# Minibinder variants against bacterial DNA-deoxyinosine glycosylase

Target, bacterial DNA-deoxyinosine glycosylase: MPERLNSFPPILPRNPRVLILGSMPGEESLRRRQYYAHPRNAFWPLMAALLGEPLPAEYEARKEMLLRHSIALWDVVGTCFRKGSLDQNIQDEELNDFPSLFDSCPGISHVFCNGTRAYTLFKGKFHPPRSIELIRLPSTSPAHAVPFERKLAAWGQIRTALNYP

Starting binder: QAKDMDPDQIRDMAEALLDEVIDKYTDKDKLTADQYLKLYRLSMKAYVELIDEEGAAEKFKAKAREELEEVLQ

Predicted structure:
């Protein structure tokens, strides 16, 4: 039987300015119930670097780091079914309710997609209200063999979206 | 080796190789979500079938290019 997979609730500051989207949690993230839990994923190191903060060791402190900077975090896929542990068997993707999110979070000016899958799924299914900017970023996965400094240069567009120098 | 990779590593490698193919042979903004989902599922299946073969990455990219051309038609 295919297993039902559920992505996580969004991390939402009170007045988000930036929304960051992945496609769907990986196996380690699902197991630990934490965004970007795989130890080789560059997401948290990149965010700490671009925000000018030391990387927190504890997950709750990492979430607080995003909240302090008006950054929301979510995934595009809300639920799906998968037979086994590999994405080759993923079926019946149901996407998260972005219209409701944008209605409740009118301050969001930018959506940044972590990798091509998130970008393509979001762009193909949603028309954000207002002049919300949609930007694809290089994947934080270690399999995406772009050097950290180059990923950081691209991810640094988030600083501009936050009006940081 | 390939058989020592966890599911996240397998998925991420296949996705990275697929991104290379998409970027090389088409405008990244040309794929619909449905085209991408079809391509993604086919590519994951192909990668798992090829992962232990000699030249797996090159064989996978050739297959992924073929599938990309078909979904774009």

All structures and binding outcomes here are predictions from a modelled interface, not measurements.

## L37Y

Predicted affinity for the L37Y candidate goes down sharply against the baseline, which at this point is the starting binder. L37, on binder helix 2, makes a hydrophobic contact with target L121. With tyrosine there, the binder cannot be placed reliably on the target, so there are no new contacts to interpret. A large ring with a polar tip may simply not fit where the leucine sits. The edit is dropped.

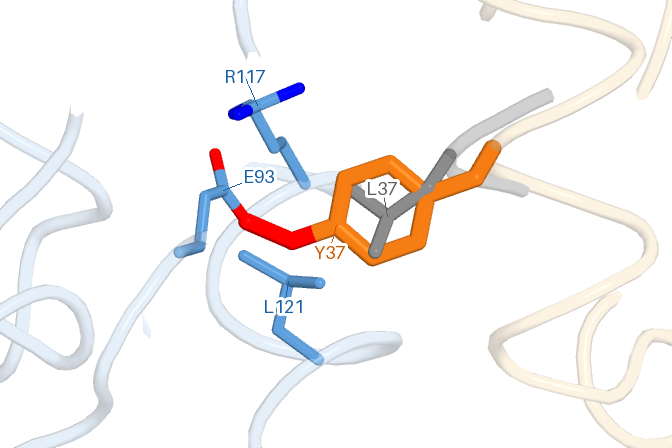
L37Y near target E93, R117 and L121, with the old side chain in gray, the new one in orange and target residues in blue. These views use one predicted model apiece and draw its polar contacts as dashes; the description keeps to bonds found in a majority of the models.

## L37H

The predicted effect of L37H on binding, judged against the baseline, is a reduction. Histidine gives up the contact with target L121 and only grazes target I90 and E93. The salt bridge from binder D34 to target K125 also goes, although binder P7 and R41 gain contacts with target E27 and N89, respectively. Together with L37Y, this suggests that the site suits an aliphatic side chain better than a polar aromatic one. L37 stays.

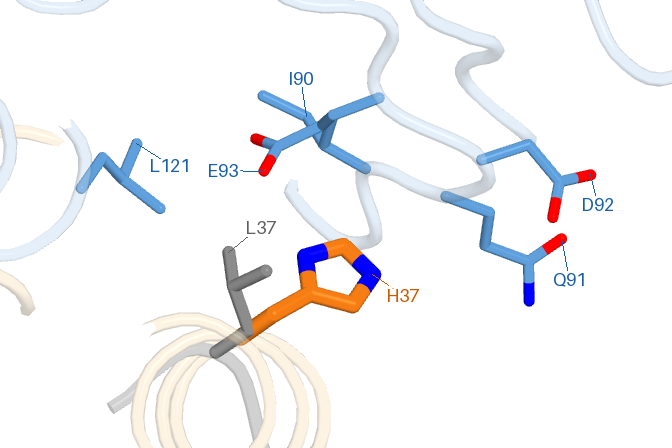
L37H with target I90, E93 and L121.

## K28V

With K28V, the modelled association of the binder with the target seems to improve. K28, in the loop between binder helices 1 and 2, lies against target R136, which brings two positive charges close together. Valine keeps the R136 contact without the charge and also touches target Y119. Binder D29 settles against Y119 too, while binder A33 loses touch with target K125. Less repulsion and a closer fit around the tyrosine probably account for the gain. K28V enters the baseline.

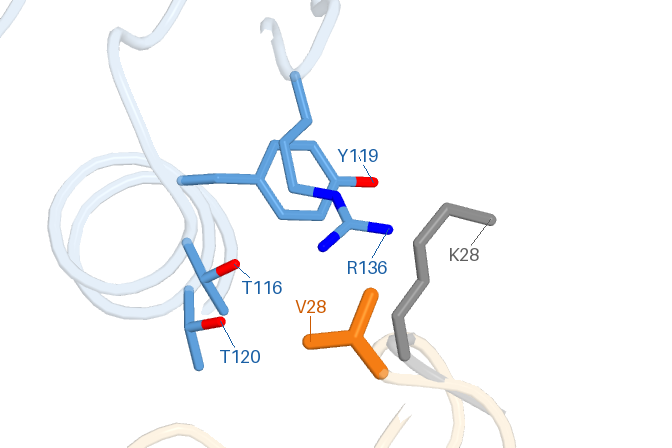
K28V with target T116, Y119, T120 and R136.

## D29Y

The next candidate carries D29Y, and the predicted outcome for binding is a decline. In the same binder loop, D29 hydrogen-bonds to target Y119 and forms a salt bridge with target K123. Tyrosine keeps the hydrogen bond and touches both residues, but has no charge to pair with the lysine. Binder V28 also loses its contact with Y119. These losses seem to outweigh new contacts elsewhere with target A143, I90 and Q88. The baseline keeps D29.

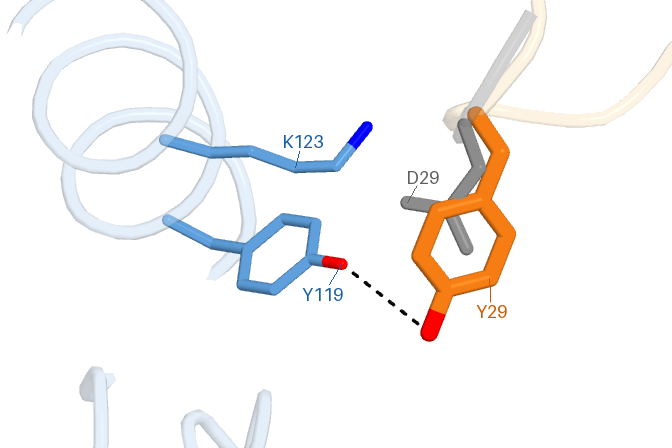
D29Y with target Y119 and K123.

## I10L

Introduce I10L and what you get is no clear shift in predicted binding. In the baseline, I10 on binder helix 1 only brushes target L86, and leucine makes no lasting contact with the target. The two side chains are alike in size and hydrophobicity, and so light a contact probably leaves little to lose. The edit is not carried forward.

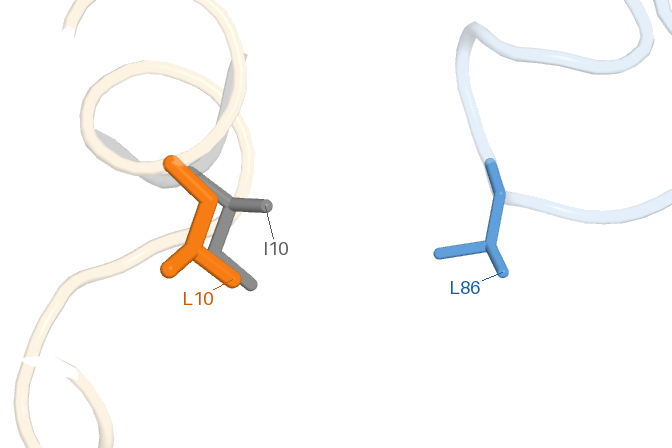
I10L with target L86.

## D8A

Candidate D8A gives a loss of predicted affinity. D8, near the start of binder helix 1, rests against target G26 and E27 and hydrogen-bonds to the backbone of E27 and E28. These two glutamates begin a target helix, where exposed backbone NH groups are natural partners for a carboxylate. Alanine still touches E27 but cannot make those bonds.

Further along the helix, binder D12 loses its hydrogen bond to target S141, and binder M13 comes away from target A143. Binder R11 and A16 gain contacts, including a salt bridge from R11 to target E27, but these apparently do not compensate. D8 may therefore help to seat this whole stretch of helix, and it stays.

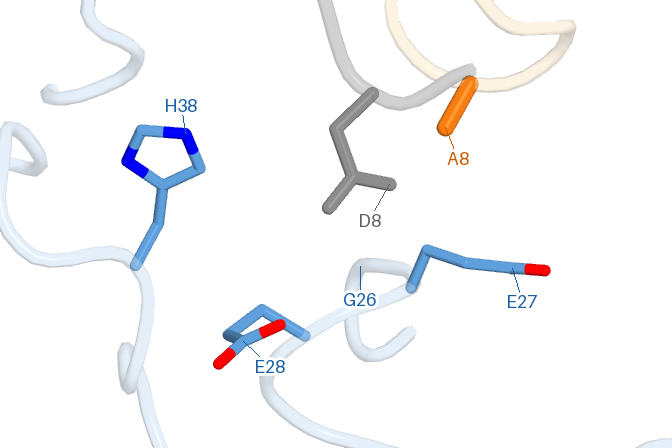
D8A with target G26, E27, E28 and H38.

## D6Y and D29Q

Predicted affinity for the candidate with D6Y and D29Q goes down. At binder loop position 6, a faint contact with target H38 gives way to an equally faint one with target E27. Glutamine at 29 keeps the hydrogen bond to target Y119, but a backbone hydrogen bond replaces the salt bridge with target K123. Losing that charge pair would fit the D29Y result, though neither edit is tested alone and D6Y may contribute. Both are dropped.

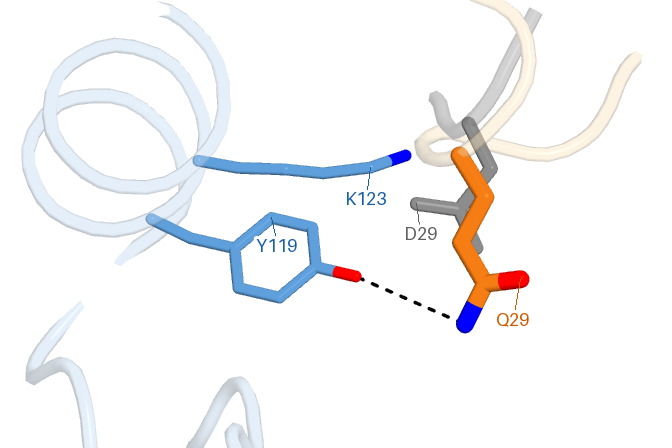
D29Q with target Y119 and K123.

## D8Y and M44Y

The computed effect of D8Y and M44Y together is a reduction in binding relative to the baseline. Tyrosine at 8 still lies against target G26 and E27 but lacks the hydrogen bonds to the target backbone. On binder helix 2, tyrosine at 44 keeps the methionine's contact with target Q88 and adds target L86. D8A loses the same hydrogen bonds, which makes position 8 a plausible cause, but the effect of M44Y cannot be separated out. Neither edit is kept.

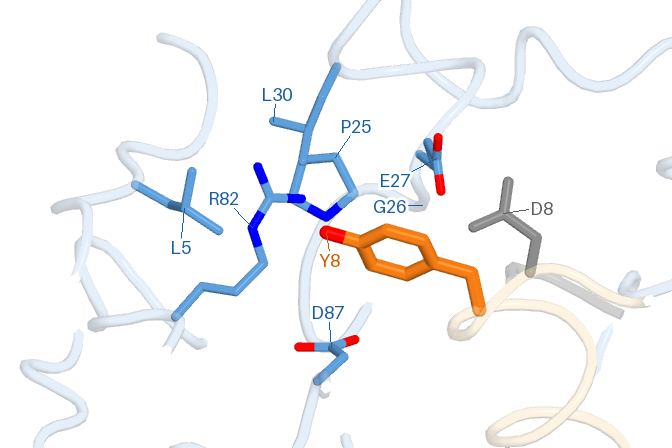
D8Y with nearby target residues, including G26, E27, R82 and D87.

## Q9D

With Q9D, the predicted association with the target seems to improve. Q9, on binder helix 1, makes only glancing contact with target R40, whereas aspartate forms a salt bridge with it. Binder A16 also gains a contact with target A143, and binder R41 a hydrogen bond to the backbone of target I90. The likeliest reason for the gain is that the arginine now has an oppositely charged partner. Q9D joins K28V in the baseline.

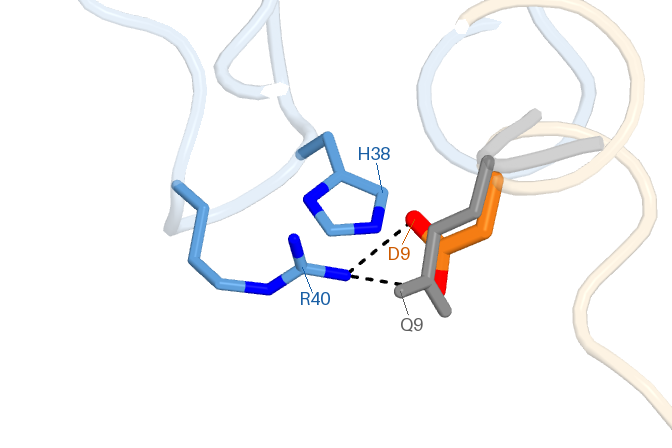
Q9D with target H38 and R40.

## F60A and E67I

Two edits are made together, F60A and E67I, and the predicted outcome for binding is an improvement. Both sit on binder helix 3, and neither position has a stable contact with the target before or after. Elsewhere, binder P7 gains a contact with target S85, and binder R41 loses its hydrogen bond to target I90. The contacts do not explain the gain, and neither edit can be credited alone. Both enter the baseline.

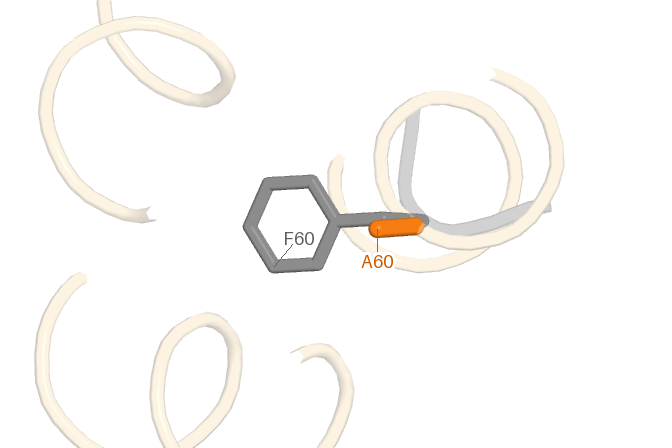
F60A, with no target residue close enough to be drawn.

## Q1S

Introduce Q1S and predicted binding shows essentially no shift. The binder's first residue lies in a loop and does not engage the target as either glutamine or serine. Exchanging one polar side chain for another at a chain end presumably disturbs little. The baseline keeps Q1.

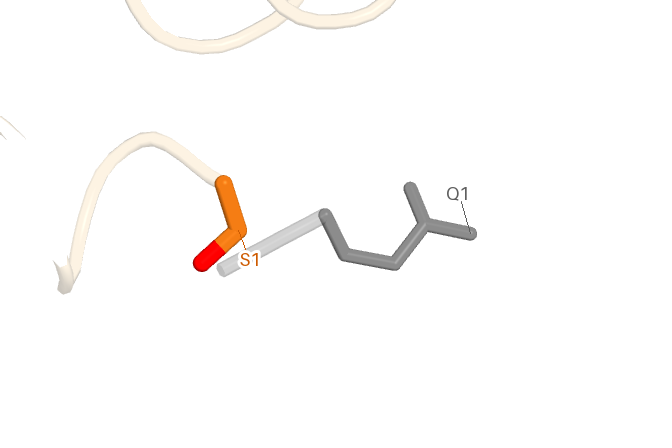
Q1S, with the old binder laid onto the new pose and no target residue near enough to show.

## D4K and A33V

The candidate with D4K and A33V comes out about level with the baseline in predicted affinity. Binder loop position 4 makes no consistent target contact with either charge. On binder helix 2, A33 touches target L121 and G124, and the larger valine reaches T120 and K125 as well. However, the salt bridges from binder D23 to target R136 and from binder D34 to target K125 are lost. The gains and losses may offset each other. Neither edit is carried forward.

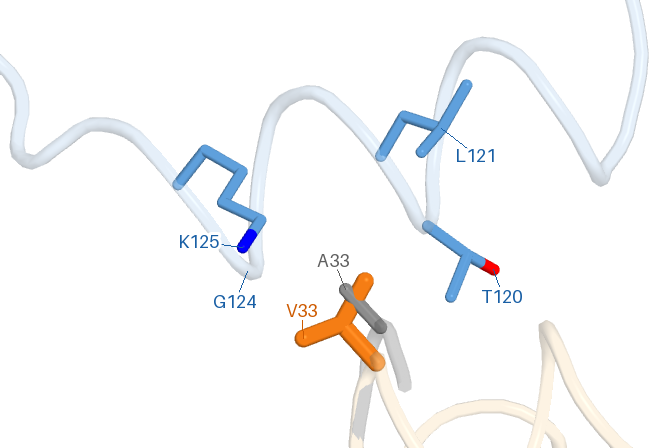
A33V with target T120, L121, G124 and K125.

## L42K

Predicted affinity for the L42K candidate stays about the same. Although position 42 is on binder helix 2, which supplies much of the interface, neither leucine nor lysine holds a contact with the target. Neighbouring binder R41 regains its hydrogen bond to the backbone of target I90 without evident benefit. L42 stays.

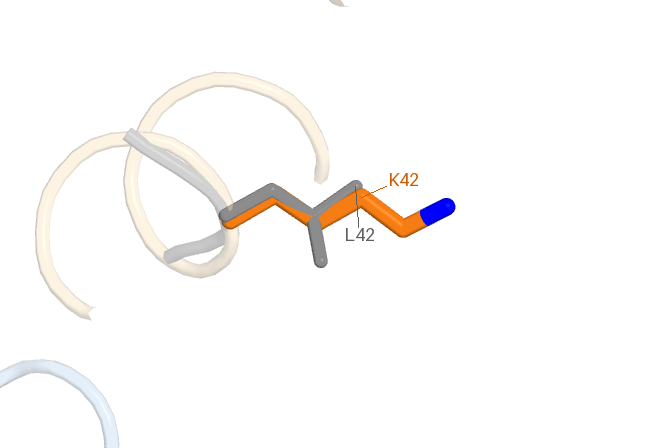
L42K, with no target residue within drawing range.

## A14G

The predicted effect of A14G on binding, judged against the baseline, is roughly neutral. Position 14, on binder helix 1, has no lasting target contact in either form, and the loss of the contact between binder P7 and target S85 seems to matter little. Glycine generally destabilizes helices, but no such cost shows in this comparison. The edit is not kept.

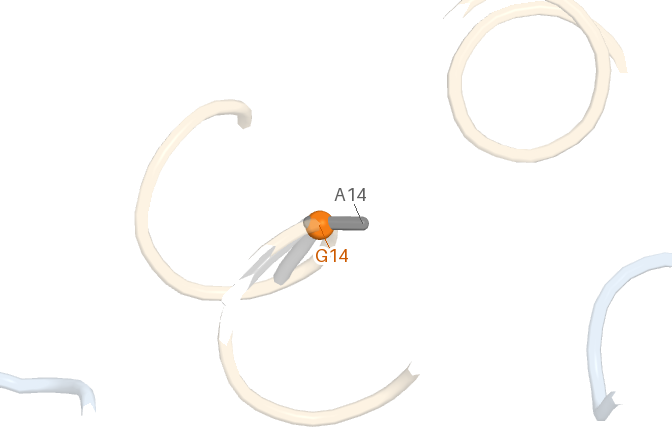
A14G, with no target residue close enough to appear.

## V48E

With V48E, the modelled association with the target seems to hold. V48, on binder helix 2, leans on target L86, and glutamate keeps that contact, presumably through the nonpolar part of its side chain. Binder M13 loses its contact with target A143 at no clear cost. Position 48 thus appears to tolerate a charge, but the baseline keeps valine.

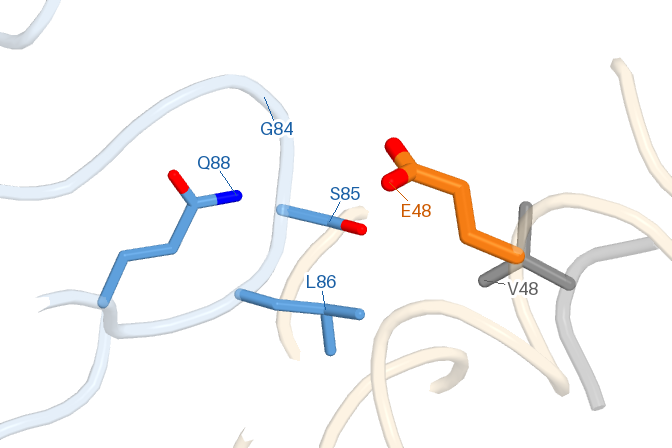
V48E with target G84, S85, L86 and Q88.

## A33T

The edit A33T is made to the binder, and the predicted outcome for binding is little or no change. Threonine trades the alanine's contacts with target L121 and G124 for a hydrogen bond to the backbone of target T120. Binder V28 gains a contact with target T116, while binder D34 loses its salt bridge with target K125, as it does in the candidate containing A33V. The exchange appears to be about even, and A33 stays.

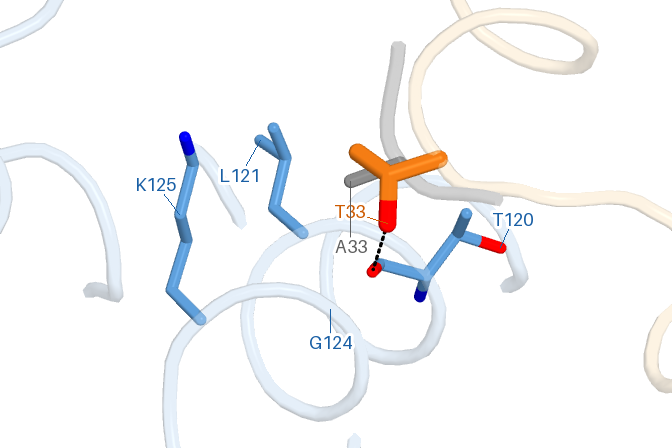
A33T with target T120, L121, G124 and K125.

## Q9D, K28V, F60A and E67I together

The best design of the series carries Q9D, K28V, F60A and E67I. It ranks far above the starting binder in predicted binding, and its interface is modelled with confidence.

Final binder: QAKDMDPDDIRDMAEALLDEVIDKYTDVDKLTADQYLKLYRLSMKAYVELIDEEGAAEKAKAKAREILEEVLQ

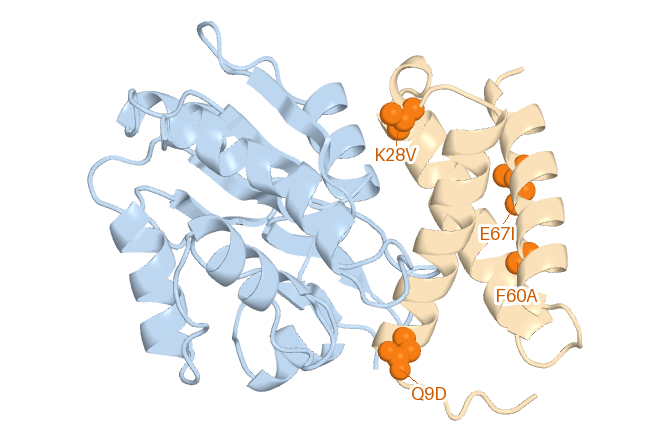
The whole final complex, with the target in pale blue, the binder in pale orange and the side chains that differ from the start as orange spheres.

## What the predictions favor

On binder helix 1, the predictions favor aspartate at 8, to hydrogen-bond to the backbone of target E27 and E28, and at 9, to pair with target R40. In the following loop they favor uncharged valine at 28, beside target Y119 and R136, and aspartate at 29 for target K123. On helix 2 they favor leucine at 37 against target L121. F60A and E67I are favored as a pair, for reasons the contacts leave open.

The modelled interface also includes hydrogen bonds from binder D12, D19 and Y40 to target S141, T116 and D87, respectively, and binder Y36 lies against target T116, R117 and T120. No candidate tests these positions.

The edits to avoid are those that put tyrosine or histidine at binder position 37, remove the carboxylate at 8 or 29, or return a positive charge to 28. The substitutions tried at 1, 4, 10, 14, 33, 42 and 48 leave predicted binding about where it is.